The target is the General transcription and DNA repair factor IIH subunit TFB5 from Sordariomycetes, possibly a single domain of it, with this sequence: MPKARRGVLIECDPSIKSIIMNIDSENNEYILHDLDDTHLVIQENKIQDLKRKLDDRLKETVQEIERDSDSDRDVKDGKGR

The starting binder is a nanobody, numbered here sequentially along the chain rather than by an antibody scheme: QVQLVESGGGLVQAGGSLRLSCGASGTSSPIEIMGWYRQASGKQRELVASIHIYLTTHYADSVKGRFTISRDNAKNTVYLQMNSLKPEDTAVYYCKADRELGGLMIVYWGQGTQVTVSS

The predicted pose of the binder on its target:
């Protein structure tokens, strides 16, 4: 039943989690529960908006890494290079 | 929204067999990893077996050689064939599905199905 309070469990790399926590820090509109280093519960009706903001943040991080390094690195590892 | 429906649990004598099924509905998108976990009374939930969309498998040591995981990607359905069952296999068995969404892994759990192995 899709309601504003329904959450989805997200598993992600700790560096990605850190970015999500930063995005959430302004209005706390995304995270329902912070479970452990690799797990969050995200509000279901906000997951697409969160993904869009995450993609924007990852683009910025990838651009910084590409300017500093010319290697085949996982682009979603923005903090770890 | 993805929903997972398990079936096939029940009561069985030691040495017997059961086959669990778990269908994922509410999406036509591929599900990257499907698997089975179990939780015995008073214990932590533990991985039993998992299977990747490209059919690579992983098993807990306690079930290797007795359990076989498989999946039908067209149906988004995962199966667990449990042979040579032991009383230690008594637990609630949970289906898990991991769906990729652009660098995130959205995790879905079923409500569980009871497997009871009598001695």
């Amino acid at each position: 039943m899709p309601k504003a309070r329904r959450g989805v469990l997200i598993e992600c790399d700790p560096s990605i989690k850190s970015i999500i926590m930063n995005i959430d820090s302004e209005n706390n509109e995304y995270i329902l529960h912070d479970l452990d280093d690799t797990h969050l519960v995200i509000q279901e009706n906000k997951i697409q908006d969160l993904k869009r903001k995450l993609d924007d943040r990852l683009k910025e991080t990838v651009q910084e890494i590409e300017r500093d390094s010319d290697s085949d690195r996982d682009v979603k590892d923005g903090k770890g290079r | 929204q993805v929903q997972l429906v398990e079936s096939g649990g029940g009561l069985v004598q030691a040495g017997g067999s059961l086959r669990l099924s778990c269908g994922a509905s509410g999406t036509s998108s591929p599900i990257e990893i499907m698997g089975w976990y179990r939780q015995a009374s008073g214990k932590q939930r533990e991985l039993v077996a998992s299977i990747h969309i490209y059919l690579t498998t992983h098993y807990a040591d306690s079930v290797k050689g007795r359990f076989t995981i498989s999946r039908d990607n067209a149906k988004n359905t995962v199966y667990l064939q449990m042979n040579s069952l032991k009383p230690e296999d008594t637990a609630v068995y949970y289906c898990k599905a991991d769906r990729e969404l652009g660098g995130l892994m959205i995790v879905y759990w079923g409500q569980g199905t009871q497997v009871t192995v009598s001695s």

The structures and binding outcomes described below were all computed, the outcomes from predicted interface scores, and none has been measured in the laboratory.

## Candidate 1: Ile106→His

The edit was Ile106→His, in CDR3, the third hypervariable loop of the nanobody. In the parent sequence, Ile106 packed against Val8 and Ile10, two apolar residues on a strand of the target. Histidine is also a mid-sized side chain, but its ring is polar and can carry a positive charge.

The edit was predicted to be damaging, so the parent sequence stayed as it was. The model did not place His106 reliably enough for any new contacts to be read. A likely reason is that a polar ring was a poorer partner for Val8 and Ile10 than a purely apolar side chain.

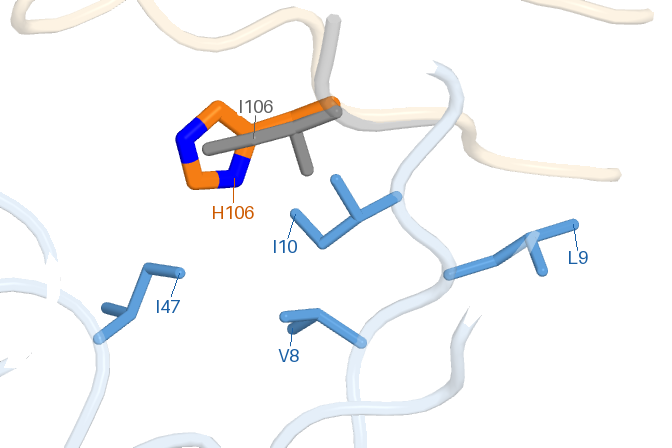
Ile106→His laid onto the parent's pose, with the old side chain in gray, the new one in orange, and target residues Val8, Leu9, Ile10 and Ile47 in blue. Only one of the repeated predictions is pictured each time, with dashes for its possible hydrogen bonds; the text follows the consensus of the predictions, so the two can differ.

## Candidate 2: Leu101→Ile and Val107→Asn

Two CDR3 edits were made together. Leu101 packed against Lys51, on a helix of the target, and Leu101→Ile kept an apolar side chain of the same size there. Val107 packed against the target's Leu9 and also made a backbone-to-backbone hydrogen bond with it. Val107→Asn replaced a small apolar side chain with a polar one.

Computed binding went down, and the parent sequence was kept. Neither new residue had a dependable position in the model. The polar amide of Asn107 may have suited Leu9 poorly, but the pair was tested only as a pair, so the loss cannot be assigned to either edit.

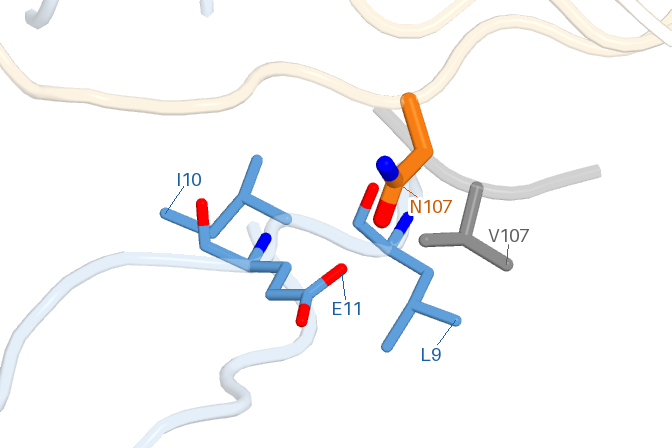
Val107→Asn, shown with target residues Leu9, Ile10 and Glu11.

## Candidate 3: Ile106→Tyr

This edit returned to Ile106, which packed against the target's Val8 and Ile10. Ile106→Tyr brought in a large aromatic ring with a hydroxyl group at its tip, offering more surface but also needing more room.

The edit was computed to be unfavorable, and the parent sequence did not change. No trustworthy contacts could be assigned to Tyr106. Its bulk, its hydroxyl group or both may have been hard to accommodate beside these two residues.

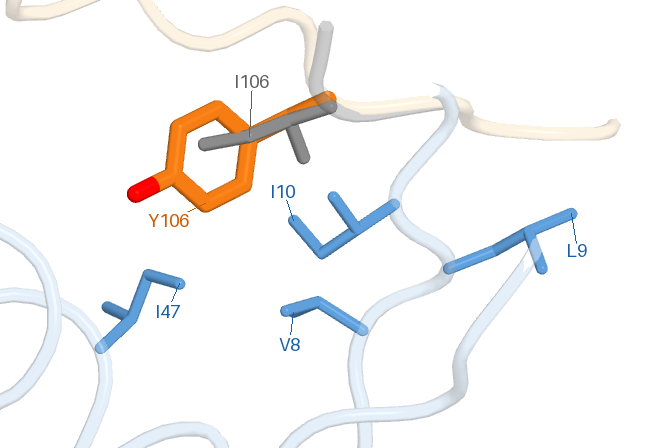
Ile106→Tyr laid onto the parent's pose, with target residues Val8, Leu9, Ile10 and Ile47.

## Candidate 4: Leu104→Ile and Ile106→Pro

Leu104 packed against three target residues: Ile10 on a strand, Cys12 in a loop and Leu54 on a helix. Leu104→Ile kept the size and apolar character but moved the branch point closer to the backbone. The second edit, Ile106→Pro, replaced the residue packed against Val8 and Ile10 with one whose ring restricts the backbone.

Together, the edits were predicted to impair binding, and the parent sequence was retained. The predicted pose was too uncertain to show what either new side chain touched. Proline's rigidity may have disturbed the loop, though the test did not separate its effect from that of Ile104.

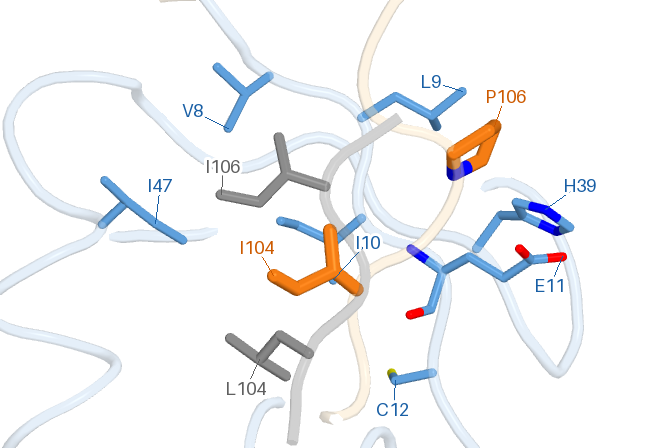
Leu104→Ile and Ile106→Pro laid onto the parent's pose, with target residues Val8, Leu9, Ile10, Glu11, Cys12, His39 and Ile47.

## Candidate 5: Asp98→Ser and Ile106→Phe

Asp98 sat close to the target's Glu11, placing two negative charges near each other. Asp98→Ser removed the binder's charge. Alongside it, Ile106→Phe put a wholly apolar aromatic ring where isoleucine had packed against Val8 and Ile10.

The combination was predicted to be damaging, leaving the parent sequence in place. Neither Ser98 nor Phe106 was positioned with confidence. Relieving the like-charge pair was evidently not enough to make the combination favorable in the model; the larger ring at 106 may have fitted badly, but the two effects were not isolated.

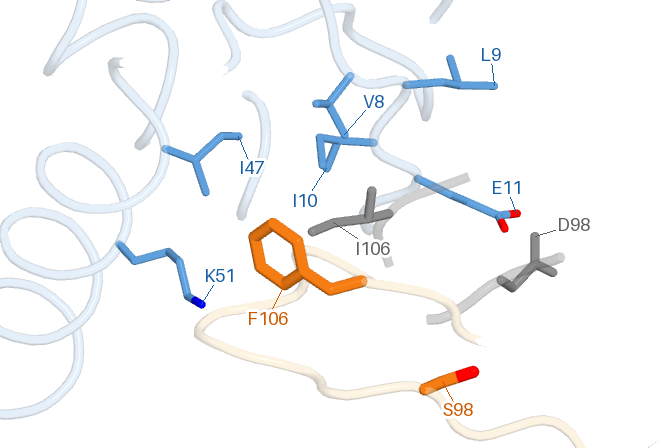
Ile106→Phe and Asp98→Ser, with target residues Val8, Leu9, Ile10, Glu11, Ile47 and Lys51.

## Candidate 6: Met105→Leu

Met105 packed against the target's Glu11, and its backbone formed a hydrogen bond with the backbone of that same residue. Met105→Leu was a conservative edit: both side chains are apolar, with leucine the shorter and less flexible.

Even so, computed binding went down, and the parent sequence carried on unchanged. Leu105 had no well-defined contacts in the model. The contacts do not explain the loss, since the backbone hydrogen bond did not depend on the methionine side chain.

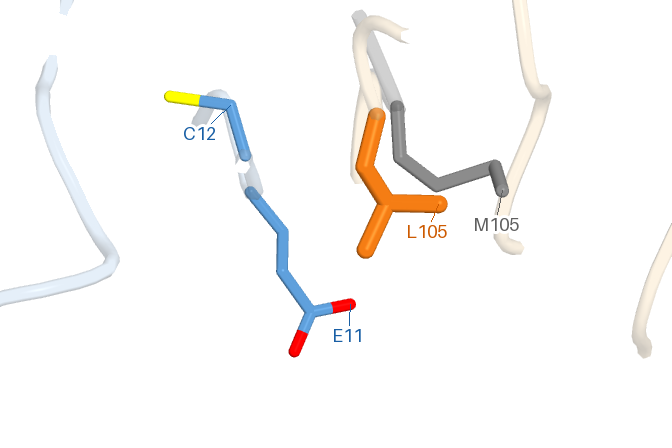
Met105→Leu laid onto the parent's pose, with target residues Glu11 and Cys12.

## Candidate 7: Gly102→Ala and Val107→Ile

Gly102 made only slight contact with the target's Lys51, and Gly102→Ala added a single methyl group. Val107→Ile lengthened the apolar side chain that packed against Leu9, at a position whose backbone was also hydrogen-bonded to Leu9.

As a pair, the edits were computed to be unfavorable, so neither entered the parent sequence. The new contacts could not be resolved. Alanine allows the backbone less freedom than glycine, which may have mattered at 102, but this test could not say which edit was responsible.

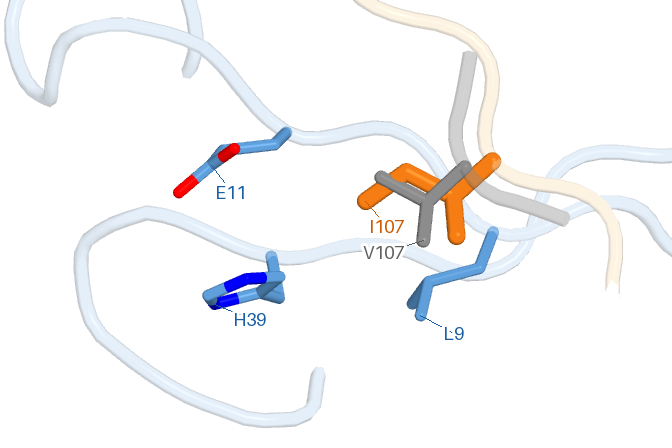
Val107→Ile, with target residues Leu9, Glu11 and His39.

## Candidate 8: Gly102→Lys and Leu104→Met

Here Gly102→Lys introduced a long, positively charged side chain where glycine had just grazed the target's Lys51. Leu104→Met exchanged the leucine packed against Ile10, Cys12 and Leu54 for a longer, more flexible apolar residue.

The candidate was predicted to be worse than the parent sequence, which was kept. Its side chains at 102 and 104 were not confidently placed. Putting a positive charge near Lys51 was a plausible source of repulsion, although the change at 104 could also have contributed.

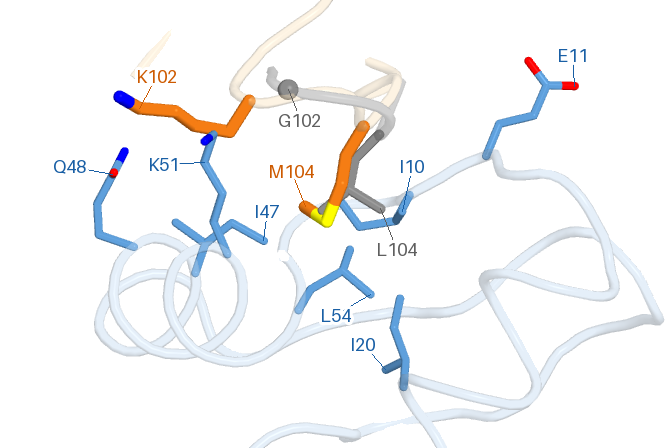
Leu104→Met and Gly102→Lys laid onto the parent's pose, with target residues Ile10, Glu11, Ile20, Ile47, Gln48, Lys51 and Leu54.

## Candidate 9: Leu104→Ile and Ile106→Glu

Leu104→Ile appeared again, altering the shape of the side chain packed against Ile10, Cys12 and Leu54. This time it was joined by Ile106→Glu, which set a negative charge where isoleucine had packed against Val8 and Ile10.

Binding was predicted to be impaired, and the parent sequence remained the reference. The model gave no clear account of what Ile104 or Glu106 touched. A charged group would be expected to lose favorable contact with water beside Val8 and Ile10, but the joint test left the share of each edit unknown.

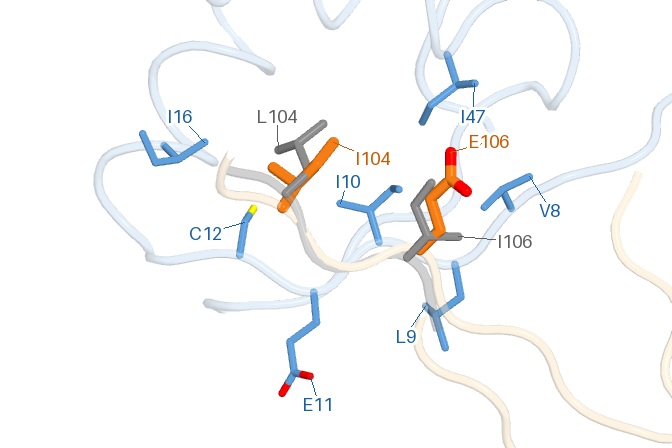
Leu104→Ile and Ile106→Glu, with target residues Val8, Leu9, Ile10, Glu11, Cys12, Ile16 and Ile47.

## Candidate 10: Ile106→Asn

Ile106→Asn was tested alone. It swapped the apolar side chain packed against the target's Val8 and Ile10 for a smaller one with a polar amide, uncharged but fond of hydrogen bonds.

The edit was predicted to be damaging, and the parent sequence was left alone. Asn106 could not be assigned reliable contacts. The probable cost was the loss of apolar packing against the two strand residues.

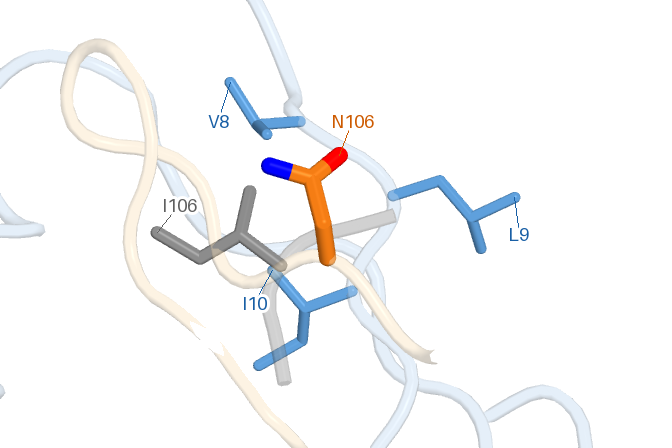
Ile106→Asn, with target residues Val8, Leu9 and Ile10.

## Candidate 11: Asp98→Glu and Leu101→Glu

Asp98→Glu kept the negative charge near the target's Glu11 but placed it on a longer side chain. Leu101→Glu replaced the leucine packed against Lys51 with a negatively charged residue, opposite in charge to that lysine.

Despite the possible attraction to Lys51, computed binding went down, and the parent sequence was preserved. Neither glutamate had a settled place in the predicted complex. Keeping a negative charge near Glu11 while adding another to the loop may have been unhelpful, but the individual effects remain unknown.

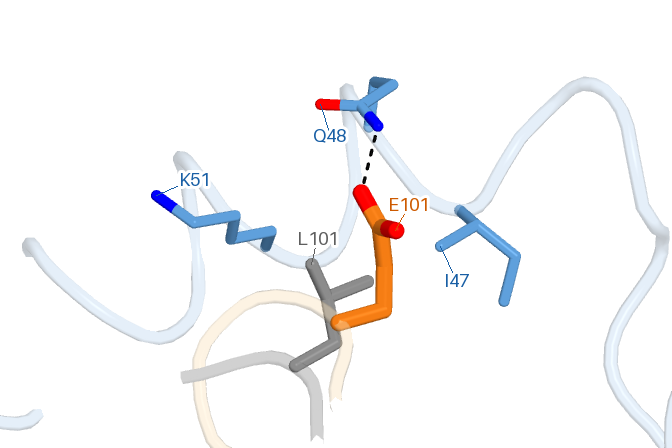
Leu101→Glu, with target residues Ile47, Gln48 and Lys51.

## Candidate 12: Leu104→Gly and Val107→Tyr

Leu104→Gly removed the whole side chain that had packed against Ile10, Cys12 and Leu54. Val107→Tyr did the reverse at its own site, setting a large aromatic residue where valine had packed against Leu9.

The pair was computed to be unfavorable, and the parent sequence stayed. The contacts of Gly104 and Tyr107 were too uncertain to interpret. Loss of the apolar side chain at 104 was a likely contributor, although Tyr107 was not tested separately.

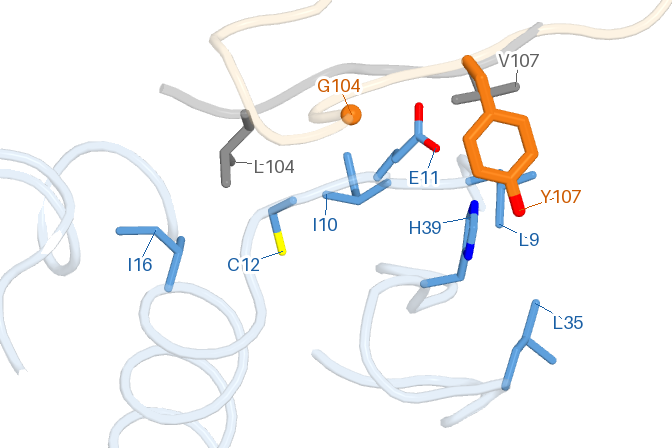
Leu104→Gly and Val107→Tyr laid onto the parent's pose, with target residues Leu9, Ile10, Glu11, Cys12, Ile16, Leu35 and His39.

## Candidate 13: Gly102→Trp

Gly102→Trp placed the largest natural side chain at a position where glycine had only brushed the target's Lys51. In principle, the broad aromatic surface could have created contacts that glycine could not.

The edit was predicted to impair binding and was not carried forward. No firm contacts emerged for Trp102. The likeliest explanation is size: so large a side chain may not have fitted at this point in the loop.

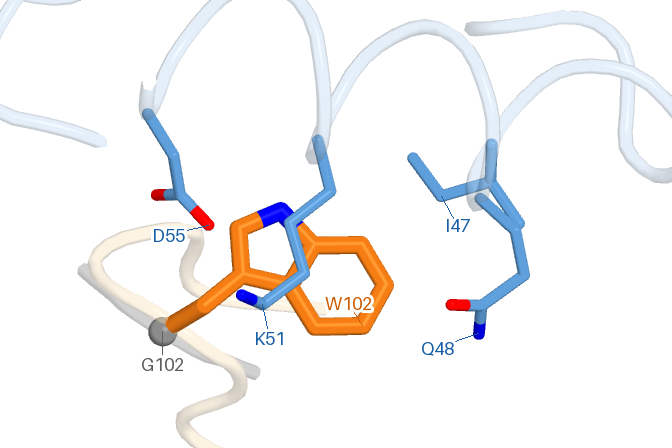
Gly102→Trp laid onto the parent's pose, with target residues Ile47, Gln48, Lys51 and Asp55.

## Candidate 14: Leu104→Val

Leu104→Val trimmed the side chain packed against Ile10, Cys12 and Leu54 while keeping it apolar. Tested by itself, it asked whether a shorter residue would serve.

It was predicted to be damaging, so Leu104 remained in the parent sequence. Val104 was not located confidently enough to compare contacts. Its smaller size may have left less apolar surface to fill the space among those three target residues.

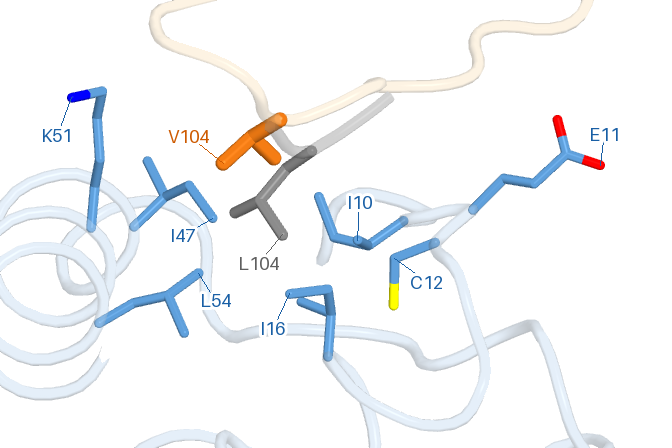
Leu104→Val laid onto the parent's pose, with target residues Ile10, Glu11, Cys12, Ile16, Ile47, Lys51 and Leu54.

## Candidate 15: Gly103→Tyr

Gly103 lay next to Leu104 in CDR3 and made only marginal contact with the target's Cys12. Gly103→Tyr replaced a residue without a side chain with a large aromatic one.

The edit was predicted to be strongly advantageous, and Tyr103 became part of the parent sequence. Tyr103 packed against Ile16 and Leu58, both on helices of the target. The large gain probably reflected the new apolar contact made by its aromatic ring, where glycine had offered almost none.

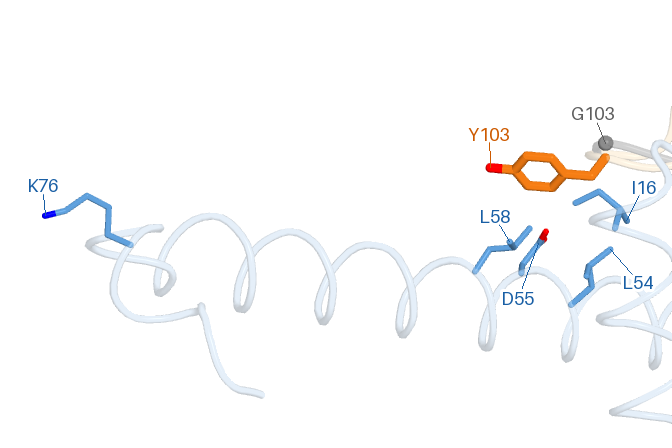
Gly103→Tyr, with target residues Ile16, Leu54, Asp55, Leu58 and Lys76.

## Candidate 16: Lys96→Ser and Gly102→His

With Tyr103 in place, two nearby CDR3 positions were edited. Lys96 touched the target's Glu11 lightly, and Lys96→Ser replaced its positive charge with a small polar group. Gly102→His put a ring beside Lys51, where glycine had made little contact.

Computed binding went down sharply, and the parent sequence kept both Lys96 and Gly102. Neither substitute had a confident placement. Losing a positive charge near the negatively charged Glu11 may have contributed, but His102 arrived at the same time and could equally have been at fault.

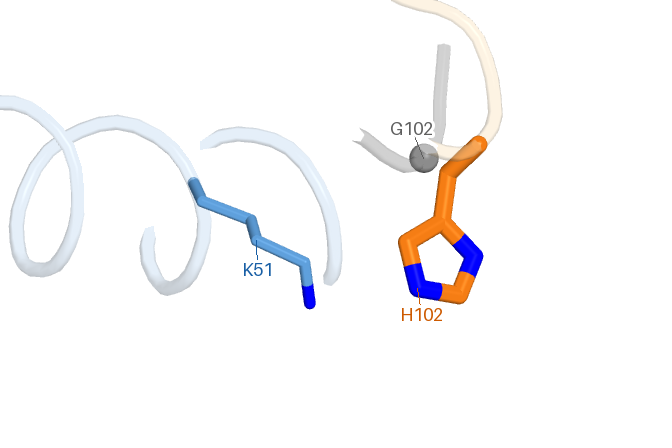
Gly102→His, with target residue Lys51.

## Candidate 17: Ile106→Leu and Val107→Ile

In the parent sequence, now carrying Tyr103, Ile106 packed against the target's Ile10. Ile106→Leu kept its size and apolar character but changed its branching. Val107 packed against Leu9 and formed a backbone-to-backbone hydrogen bond with it; Val107→Ile added length to that apolar side chain.

The pair was predicted to improve binding, and both edits joined the parent sequence. Leu106 packed against Val8 as well as Ile10, while Ile107 kept both the packing and the backbone hydrogen bond with Leu9. The neighboring Tyr108, itself unedited, now packed against Val8. This broader apolar contact probably helped, but the gain belongs to the pair, not to either edit alone.

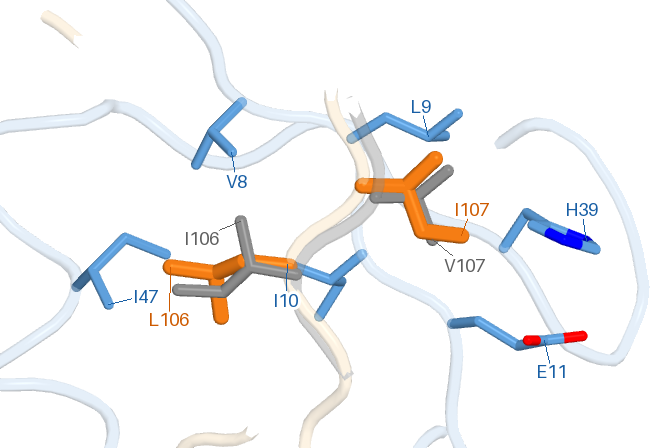
Ile106→Leu and Val107→Ile, with target residues Val8, Leu9, Ile10, Glu11, His39 and Ile47.

## Candidate 18: His58→Asn

His58→Asn lay outside CDR3, in CDR2, the second hypervariable loop. His58 had no steady contact with the target. The edit exchanged its polar ring for a smaller polar amide.

It was predicted to be tolerated, with computed binding essentially unchanged, and the parent sequence was not updated. Asn58 also lacked a steady target contact, which plausibly explains why the exchange mattered so little.

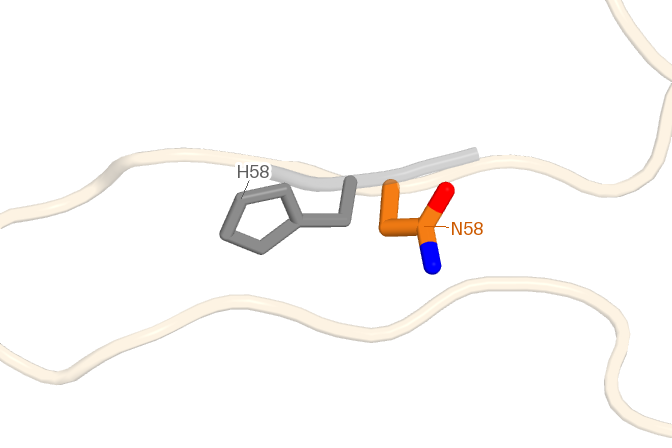
His58→Asn, with no target residue close enough to be drawn.

## What this target wants from a binder

The best design overall was the parent sequence after Candidate 17, carrying Gly103→Tyr, Ile106→Leu and Val107→Ile. It was predicted to be far better than the starting nanobody, though its modelled interface was only moderately confident. Its sequence is: QVQLVESGGGLVQAGGSLRLSCGASGTSSPIEIMGWYRQASGKQRELVASIHIYLTTHYADSVKGRFTISRDNAKNTVYLQMNSLKPEDTAVYYCKADRELGYLMLIYWGQGTQVTVSS

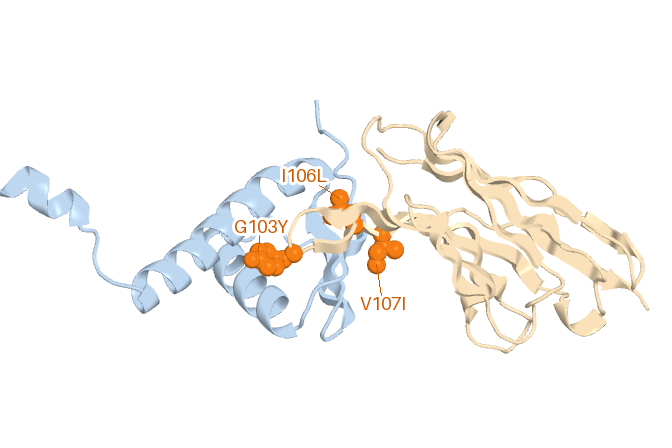
The whole final complex, with the target in pale blue, the binder in pale orange, and the side chains that differ from the start as orange spheres.

The predictions favor a largely apolar CDR3 laid against the target's strand residues Val8 to Glu11 and the neighboring helices. Position 103 offers the clearest lesson: a tyrosine there reaches Ile16 and Leu58, and this single edit brought a large predicted gain.

At 104, the predictions favor leucine, packed against Ile10, Cys12 and Leu54. Valine alone was predicted to be worse, and isoleucine, methionine and glycine all appeared in losing pairs. At 106, a mid-sized apolar side chain is favored. Histidine, tyrosine and asparagine each lost alone; proline, phenylalanine and glutamate lost in combinations. Leucine did well, but only alongside Ile107.

Position 107 favors an apolar residue against Leu9, with the backbone hydrogen bond retained. Isoleucine there was part of one losing pair and one winning pair, so its own value remains open. Met105 is worth keeping: it pairs with Glu11 through its backbone, and even leucine was predicted to be worse. Leu101, packed against Lys51, is the cautious choice, since isoleucine and glutamate were tried only in losing pairs.

Gly102 is also best left alone. Tryptophan was predicted to be damaging by itself, and alanine, lysine and histidine each featured in losing pairs. Lys96 may help near Glu11, though its replacement was never isolated. Asp98 sits near the same negative charge, yet neither serine nor glutamate there belonged to a favorable pair, so its role is unresolved. His58, away from the contacts, appears free to vary, at least to asparagine.

Overall, the predictions advise against polar or charged side chains facing Val8 and Ile10, against shortening Leu104, and against assuming that more bulk always helps: a large aromatic residue was favorable at 103 but not at neighboring 102.